Engineer: The target is a bacterial deaminase: MSAPIGPYSPIVRAGSLVVTSGQLGILPSETGPVLVEGGTSAQLRQALANALELLSSEALRIEDVIKATVFLVDMSEFANVNEVWIEFFAGHRPARTAIGVSALPLGASIEIELWAVDPSESSI

The starting binder is an antibody Fv: VH: EVQLVESGGGLVQPGGSLRLSCAASGFTFSDHWMHWVRQAPGKGLEWVAVVLPFNGITNYADSVKGRFTISADTSKNTAYLQMNSLRAEDTAVYYCSRPFNPGTGGADYWGQGTLVTVSS VL: DIQMTQSPSSLSASVGDRVTITCRASQDILIFLAWYQQKPGKAPKLLIYSASYLQSGVPSRFSGSRSGTDFTLTISSLQPEDFATYYCQQSDYNYRAITFGQGTKVEIK

The two are predicted to dock like this:
Amino acid sequence: MSAPIGPYSPIVRAGSLVVTSGQLGILPSETGPVLVEGGTSAQLRQALANALELLSSEALRIEDVIKATVFLVDMSEFANVNEVWIEFFAGHRPARTAIGVSALPLGASIEIELWAVDPSESSI
Amino acid sequence: EVQLVESGGGLVQPGGSLRLSCAASGFTFSDHWMHWVRQAPGKGLEWVAVVLPFNGITNYADSVKGRFTISADTSKNTAYLQMNSLRAEDTAVYYCSRPFNPGTGGADYWGQGTLVTVSS
Amino acid sequence: DIQMTQSPSSLSASVGDRVTITCRASQDILIFLAWYQQKPGKAPKLLIYSASYLQSGVPSRFSGSRSGTDFTLTISSLQPEDFATYYCQQSDYNYRAITFGQGTKVEIK
Repeated sequence: MSAPIGPYSPIVRAGSLVVTSGQLGILPSETGPVLVEGGTSAQLRQALANALELLSSEALRIEDVIKATVFLVDMSEFANVNEVWIEFFAGHRPARTAIGVSALPLGASIEIELWAVDPSESSI
Repeated sequence: EVQLVESGGGLVQPGGSLRLSCAASGFTFSDHWMHWVRQAPGKGLEWVAVVLPFNGITNYADSVKGRFTISADTSKNTAYLQMNSLRAEDTAVYYCSRPFNPGTGGADYWGQGTLVTVSS
Repeated sequence: DIQMTQSPSSLSASVGDRVTITCRASQDILIFLAWYQQKPGKAPKLLIYSASYLQSGVPSRFSGSRSGTDFTLTISSLQPEDFATYYCQQSDYNYRAITFGQGTKVEIK
């Protein structure tokens, strides 16, 4: 489990809408969060796992995700991002924005945020 | 509705070959991991192989590596397991399965299984 | 490869009992763990995915939890239809790390 690295909530619920903060490929350590080794693909796998833990805390599933945003330092890695994406999301296809950025917190190579809709809250 | 139908099982002698098929329907075949999992009589589940039809990534259990080849034909929505140099310990019911979306890996759809018997 | 150590290998219980089955992963697999139920002559049935998500149609008496590399399947009040063999599977989307636990047979006492 990872704590926020700044003054924000890792996940917020507003009615049926649930959003995560930007998730990095980090694990906790004695000296605070550290990036996983293995480059962009490994960081993305870890960031998606961290996001799934947050969604699970709200009783949500990957299939409840409707939107993802991907912040990527090196756009030449986009094919590698797509490979990890298929491994994780398989046939589920949230709307996705991918954008190149100059830098990310902790020197990360990739950051993601997820938006989900709670199906148990969507109608009565 | 999602369906997986295995075929091609049967009796074969040691050293022989057999090709199993898993015909899939009701989902976007190219975007889903497809697995073969086997169960020897009275034994537990053993993963055999996986393919992602989208990009051709495969992997194998050590027990079958070099003897078995998994493949997919996206035009037929069918995964295959080519089994060569068969041994008595390959005797099992072979299931194909599709992991439940996404990344979480658990298989929510399984075929009925096809029996492979390797014996003289 | 990741090893999954499932315990116990078998247990006897009565209808109404609380039953727990554990799996330990040989390395960190995050939440990528699934639980299956299998009855003789049938394909496995998915119960739990992502360590704690209940598959559609599975009764709420089933639950999954994680503590580090230790994963637990709990049946809060055992029913007659729950006598079966249960398997964990590390379900990491990394295709090189697919393994099953050895199974736990739950028998009527």

How does it sit?

Analyst: All structures and binding effects here are inferred by computation, not observed. Numbering runs sequentially along each chain; binder residues carry HC or LC for heavy or light chain, and unprefixed residues are the target's.

LC L30, I31 and F32 lie along the helix bearing Q46, A49, L52 and E53, with LC R66 forming a salt bridge to E53. LC Y49 and Y53 meet R61, and LC Y93 reaches R45 and F88. HC W33 rests on E87, HC H32 on G91, and HC P102 on F88 and F89, while HC D31 pairs with R93.

Engineer: Can HC H32->L with HC P102->Y be regarded as beneficial for engaging the target?

Analyst: No, it is predicted to be strongly detrimental. The original residues touch G91, F88 and F89, but the variant cannot be placed reliably. Tyrosine may be too bulky for the proline's space, though neither substitution is isolated.

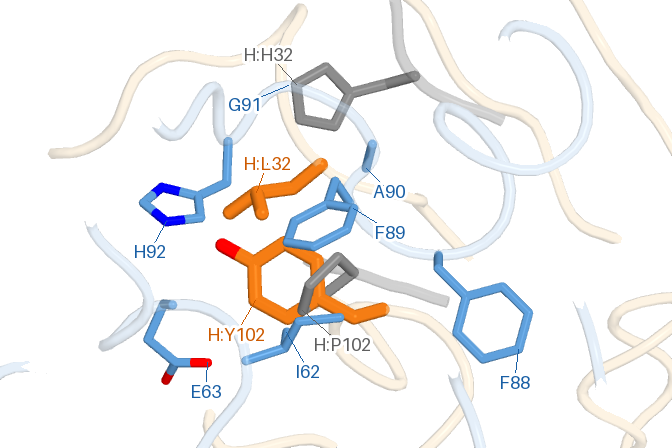
HC P102->Y and HC H32->L near F88, F89 and G91, with old side chains gray, new ones orange and target residues blue. The close-ups each come from a single predicted structure, whose polar contacts are dashed; the discussion ignores those that don't recur across predictions.

Engineer: Does HC H32->Y with HC P102->L impair binding?

Analyst: No, predicted binding improves greatly, making this the current lead. HC Y32 covers A90 as well as G91, while HC L102 keeps F88 but leaves F89. LC L30 gains E53 and LC I31 gains S56, although HC F100 loosens from R61 and E63. A broad ring plausibly suits the small loop residues, and leucine the hydrophobic F88, but the credit belongs to the pair.

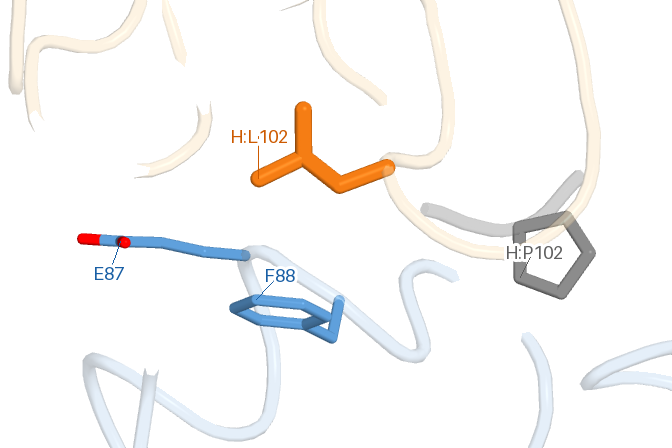
HC P102->L beside E87 and F88, with the old binder laid onto the new pose.

Engineer: Can you tell me whether HC N101->S, LC Y93->K and LC R96->Y together improve or worsen binding?

Analyst: They worsen it, by prediction. LC Y93 lies against R45, Q46, A49 and F88 and hydrogen-bonds to Q46; lysine only grazes F88. HC S101 trades a hydrogen bond to the F88 backbone for one to E63, and LC Y96 replaces a salt bridge to E87 with a hydrogen bond. Losing the broad tyrosine contact probably contributes.

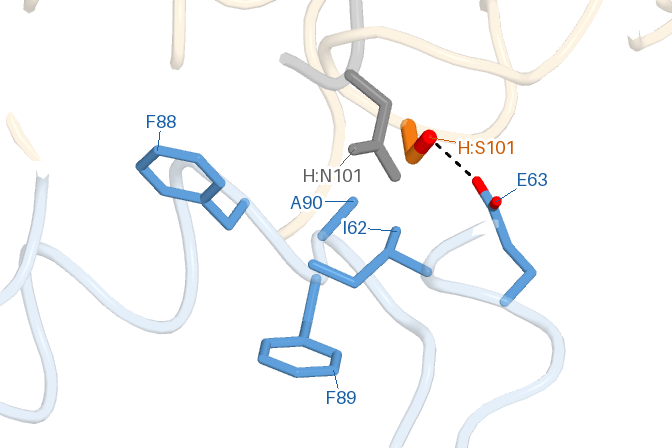
HC N101->S near E63 and F88.

Engineer: Is the effect of HC G103->Q with LC N94->R on affinity positive, negative, or null?

Analyst: Essentially null as computed, so the current lead stays. Glutamine settles against L52 and F88, which glycine only brushes, while LC position 94 skims R45 either way. The extra contact brings no evident gain.

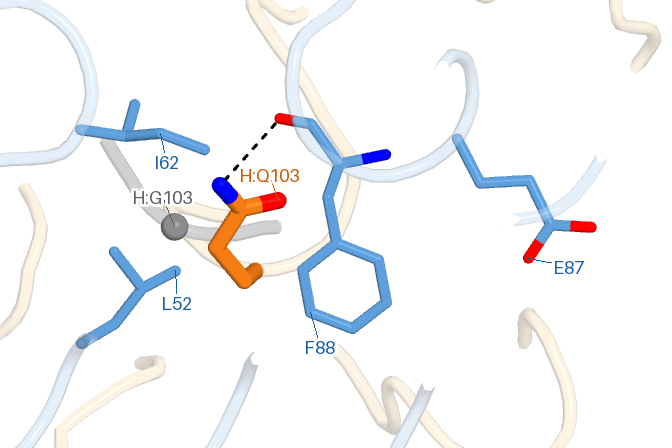
HC G103->Q near L52, I62 and F88.

Engineer: Would the variant with HC Y32->R and HC G103->A be expected to bind better or worse than the current lead?

Analyst: Far worse, the prediction says, with no dependable pose. Replacing the ring over A90 and G91 with a flexible, charged chain may be costly, but alanine's share cannot be separated.

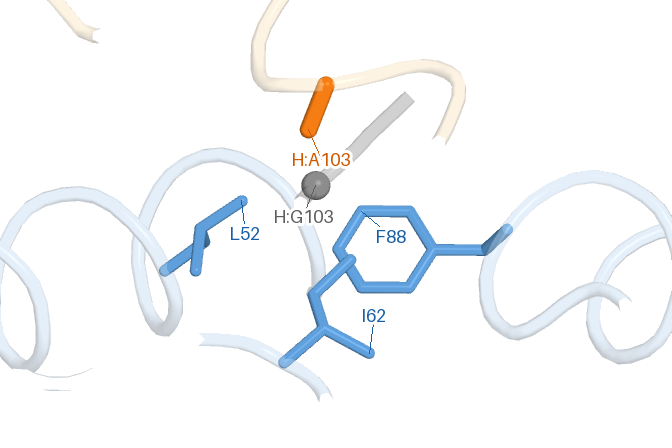
HC G103->A near L52, I62 and F88.

Engineer: Is the variant with HC D31->F and HC T104->I predicted to bind less well than the current lead?

Analyst: Yes, much weaker binding is predicted. HC D31 pairs with R93 and HC T104 rests on I62; the variant has no trustworthy placement. Phenylalanine cannot form that salt bridge, which is one possible cause.

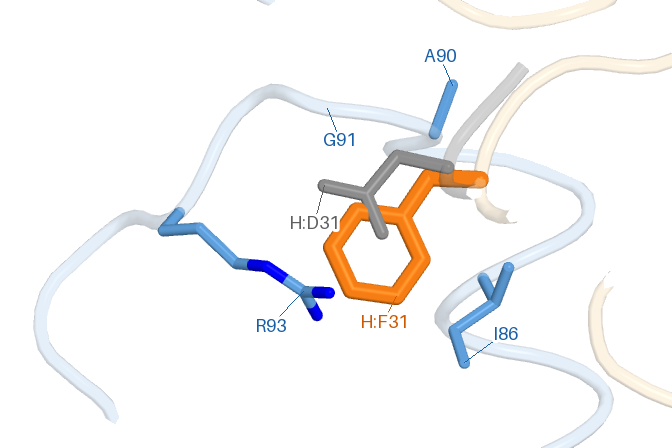
HC D31->F near G91 and R93.

Engineer: Can HC G103->A with LC A97->G be regarded as beneficial?

Analyst: No, it is modelled as detrimental. Alanine presses on F88 and LC Y53 gains L60, but LC R96 loses its salt bridge to E87. LC position 97 has no stable target contact before or after, so any effect there is presumably through loop shape or flexibility.

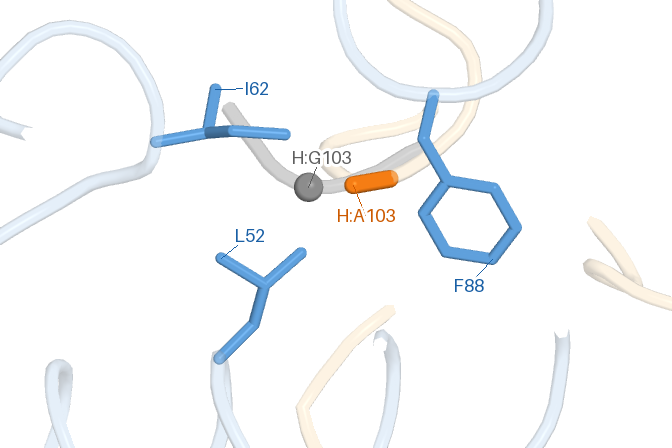
HC G103->A beside F88, with L52 and I62.

Engineer: Does HC F54->W with LC Y53->D impair binding?

Analyst: Yes, predicted binding is impaired. Tryptophan keeps I86 and adds E83. However, aspartate gives up the tyrosine's packing and hydrogen bond with R61, merely brushing S56 and A59. LC L30 also loses E53, and LC I31 loses S56. Aspartate may be too short to exploit R61's opposite charge.

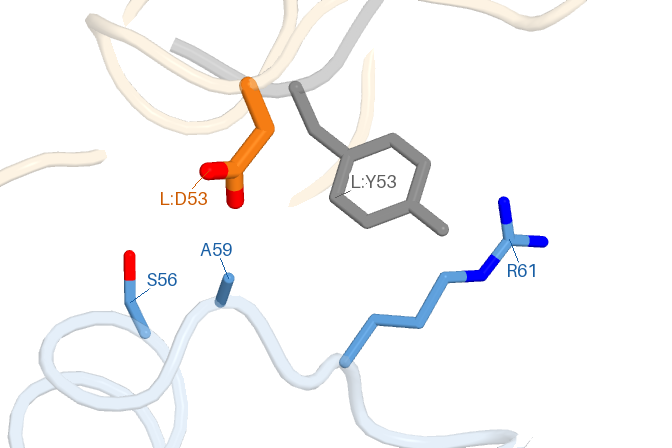
LC Y53->D near S56, A59 and R61.

Engineer: Do HC D31->F, LC I31->T and LC Y49->F improve or worsen binding?

Analyst: They are predicted to worsen it greatly, leaving no credible pose. Chemically, they remove the acid facing R93, shrink the side chain on L52, E53 and S56, and delete the hydroxyl available to R61. Any of these could matter.

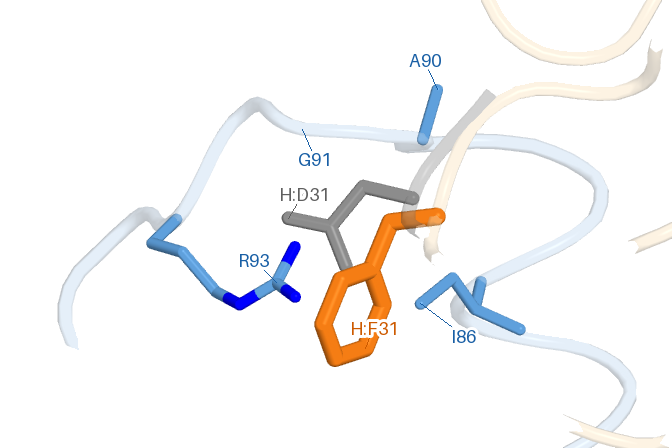
HC D31->F near G91 and R93, with the variant laid onto the earlier design's pose.

Engineer: Is the effect of HC D31->Y, HC Y32->N and LC I31->L on affinity positive, negative, or null?

Analyst: Strongly negative, as computed. The R93 salt bridge and the ring on A90 and G91 are sacrificed, and the side chain against L52 changes shape. The pose is too uncertain to show what replaces those contacts.

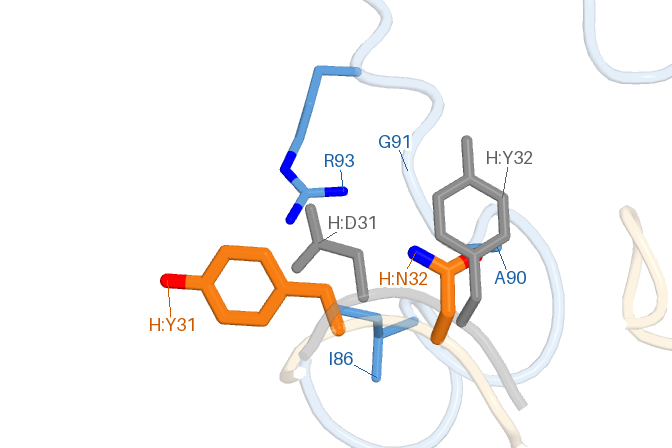
HC D31->Y and HC Y32->N near A90, G91 and R93, with the variant laid onto the earlier design's pose.

Engineer: Would HC F54->Y with HC I57->L be expected to bind better or worse than the current lead?

Analyst: Better, by prediction, and both substitutions carry forward. HC Y54 sits on I86 just as phenylalanine does. HC L57 grazes E87, where isoleucine grazes E83 too. These contacts do not explain the gain.

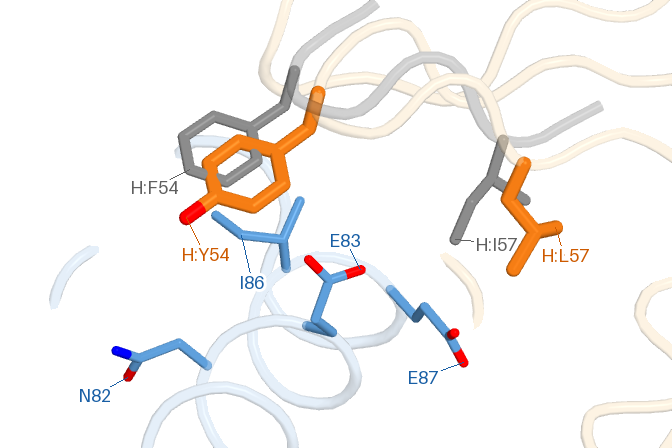
HC F54->Y and HC I57->L near E83, I86 and E87.

Engineer: Is weaker binding predicted for HC G105->A with LC R96->F?

Analyst: Yes, weaker binding is expected. Phenylalanine removes a positive charge close to R45, but neither new residue holds a target contact. Hydrogen bonds from HC N101 to the F88 backbone and from LC Y53 to R61 disappear, with that tyrosine gaining S56, A59 and L60. This rearrangement may outweigh the reduced repulsion.

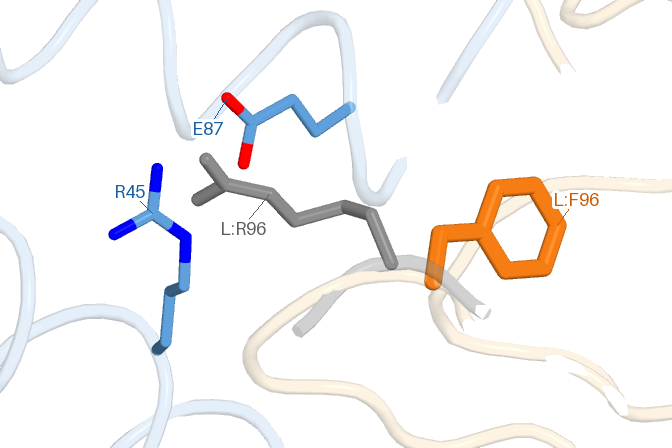
LC R96->F near R45 and E87.

Engineer: Can HC F100->K, HC N101->G and LC R96->F be regarded as beneficial?

Analyst: Yes, they are predicted to be beneficial, and this becomes the current lead. Here LC F96 both removes the like charge and lies against R45 and E87. HC K100, like its predecessor, only skims E63 and A90. HC G101 surrenders the asparagine's packing and its hydrogen bond to F88, perhaps freeing the loop to settle differently. The value of LC F96 seems to depend on its accompanying substitutions.

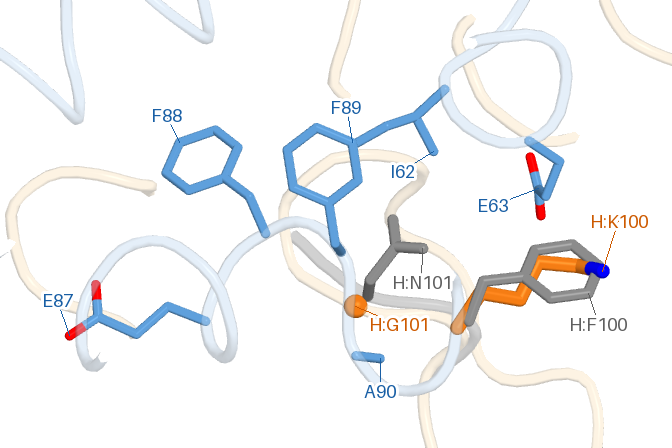
HC N101->G and HC F100->K near E63, F88 and A90.

Engineer: Does HC L57->I with LC S52->T impair binding?

Analyst: No, modelled binding is left about the same, and neither substitution is kept. HC position 57 brushes E87 either way, and threonine adds only a faint touch on S56.

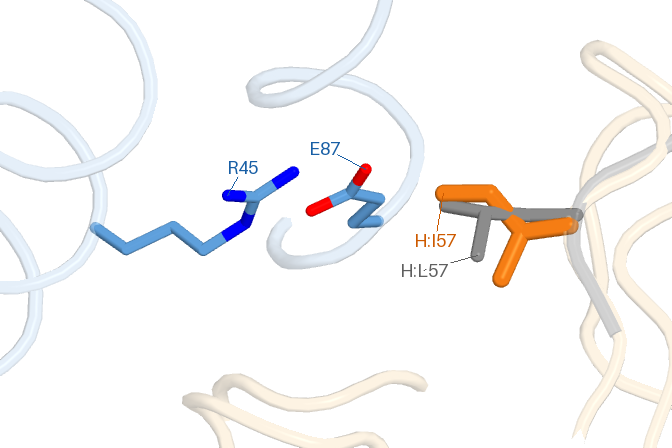
HC L57->I with R45 and E87.

Engineer: Which design is best overall?

Analyst: The one carrying HC H32->Y, F54->Y, I57->L, F100->K, N101->G and P102->L, plus LC R96->F. It has a confident modelled interface and is predicted to bind far better than the start: VH: EVQLVESGGGLVQPGGSLRLSCAASGFTFSDYWMHWVRQAPGKGLEWVAVVLPYNGLTNYADSVKGRFTISADTSKNTAYLQMNSLRAEDTAVYYCSRPKGLGTGGADYWGQGTLVTVSS VL: DIQMTQSPSSLSASVGDRVTITCRASQDILIFLAWYQQKPGKAPKLLIYSASYLQSGVPSRFSGSRSGTDFTLTISSLQPEDFATYYCQQSDYNYFAITFGQGTKVEIK

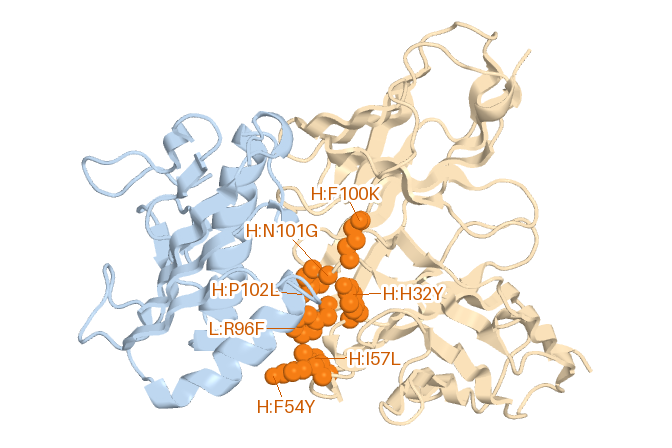
The whole final complex, with the target pale blue, the binder pale orange and side chains differing from the start as orange spheres.

Engineer: What does this target want from a binder?

Analyst: The predictions favor an acid at HC 31 for R93, tyrosine at HC 32 over A90 and G91, and leucine at HC 102 against F88. In the best design, HC L102 and G103 make backbone hydrogen bonds to target E87 and F88, while HC W33, L52 and Y54 cover target E83, I86 and E87.

On the light chain, they favor hydrophobic LC 30 to 32 along the helix, LC R66 opposite E53, tyrosines at LC 49 and 53 for R61, and LC Y93 spanning R45 to F88. Phenylalanine at LC 96 is favored alongside HC K100 and G101.

They disfavor variants with aromatics at HC 31, charged replacements for the tyrosines at HC 32, LC 53 or LC 93, or alanine at HC 103 or 105. Each warning comes from combined substitutions, so individual blame remains an inference.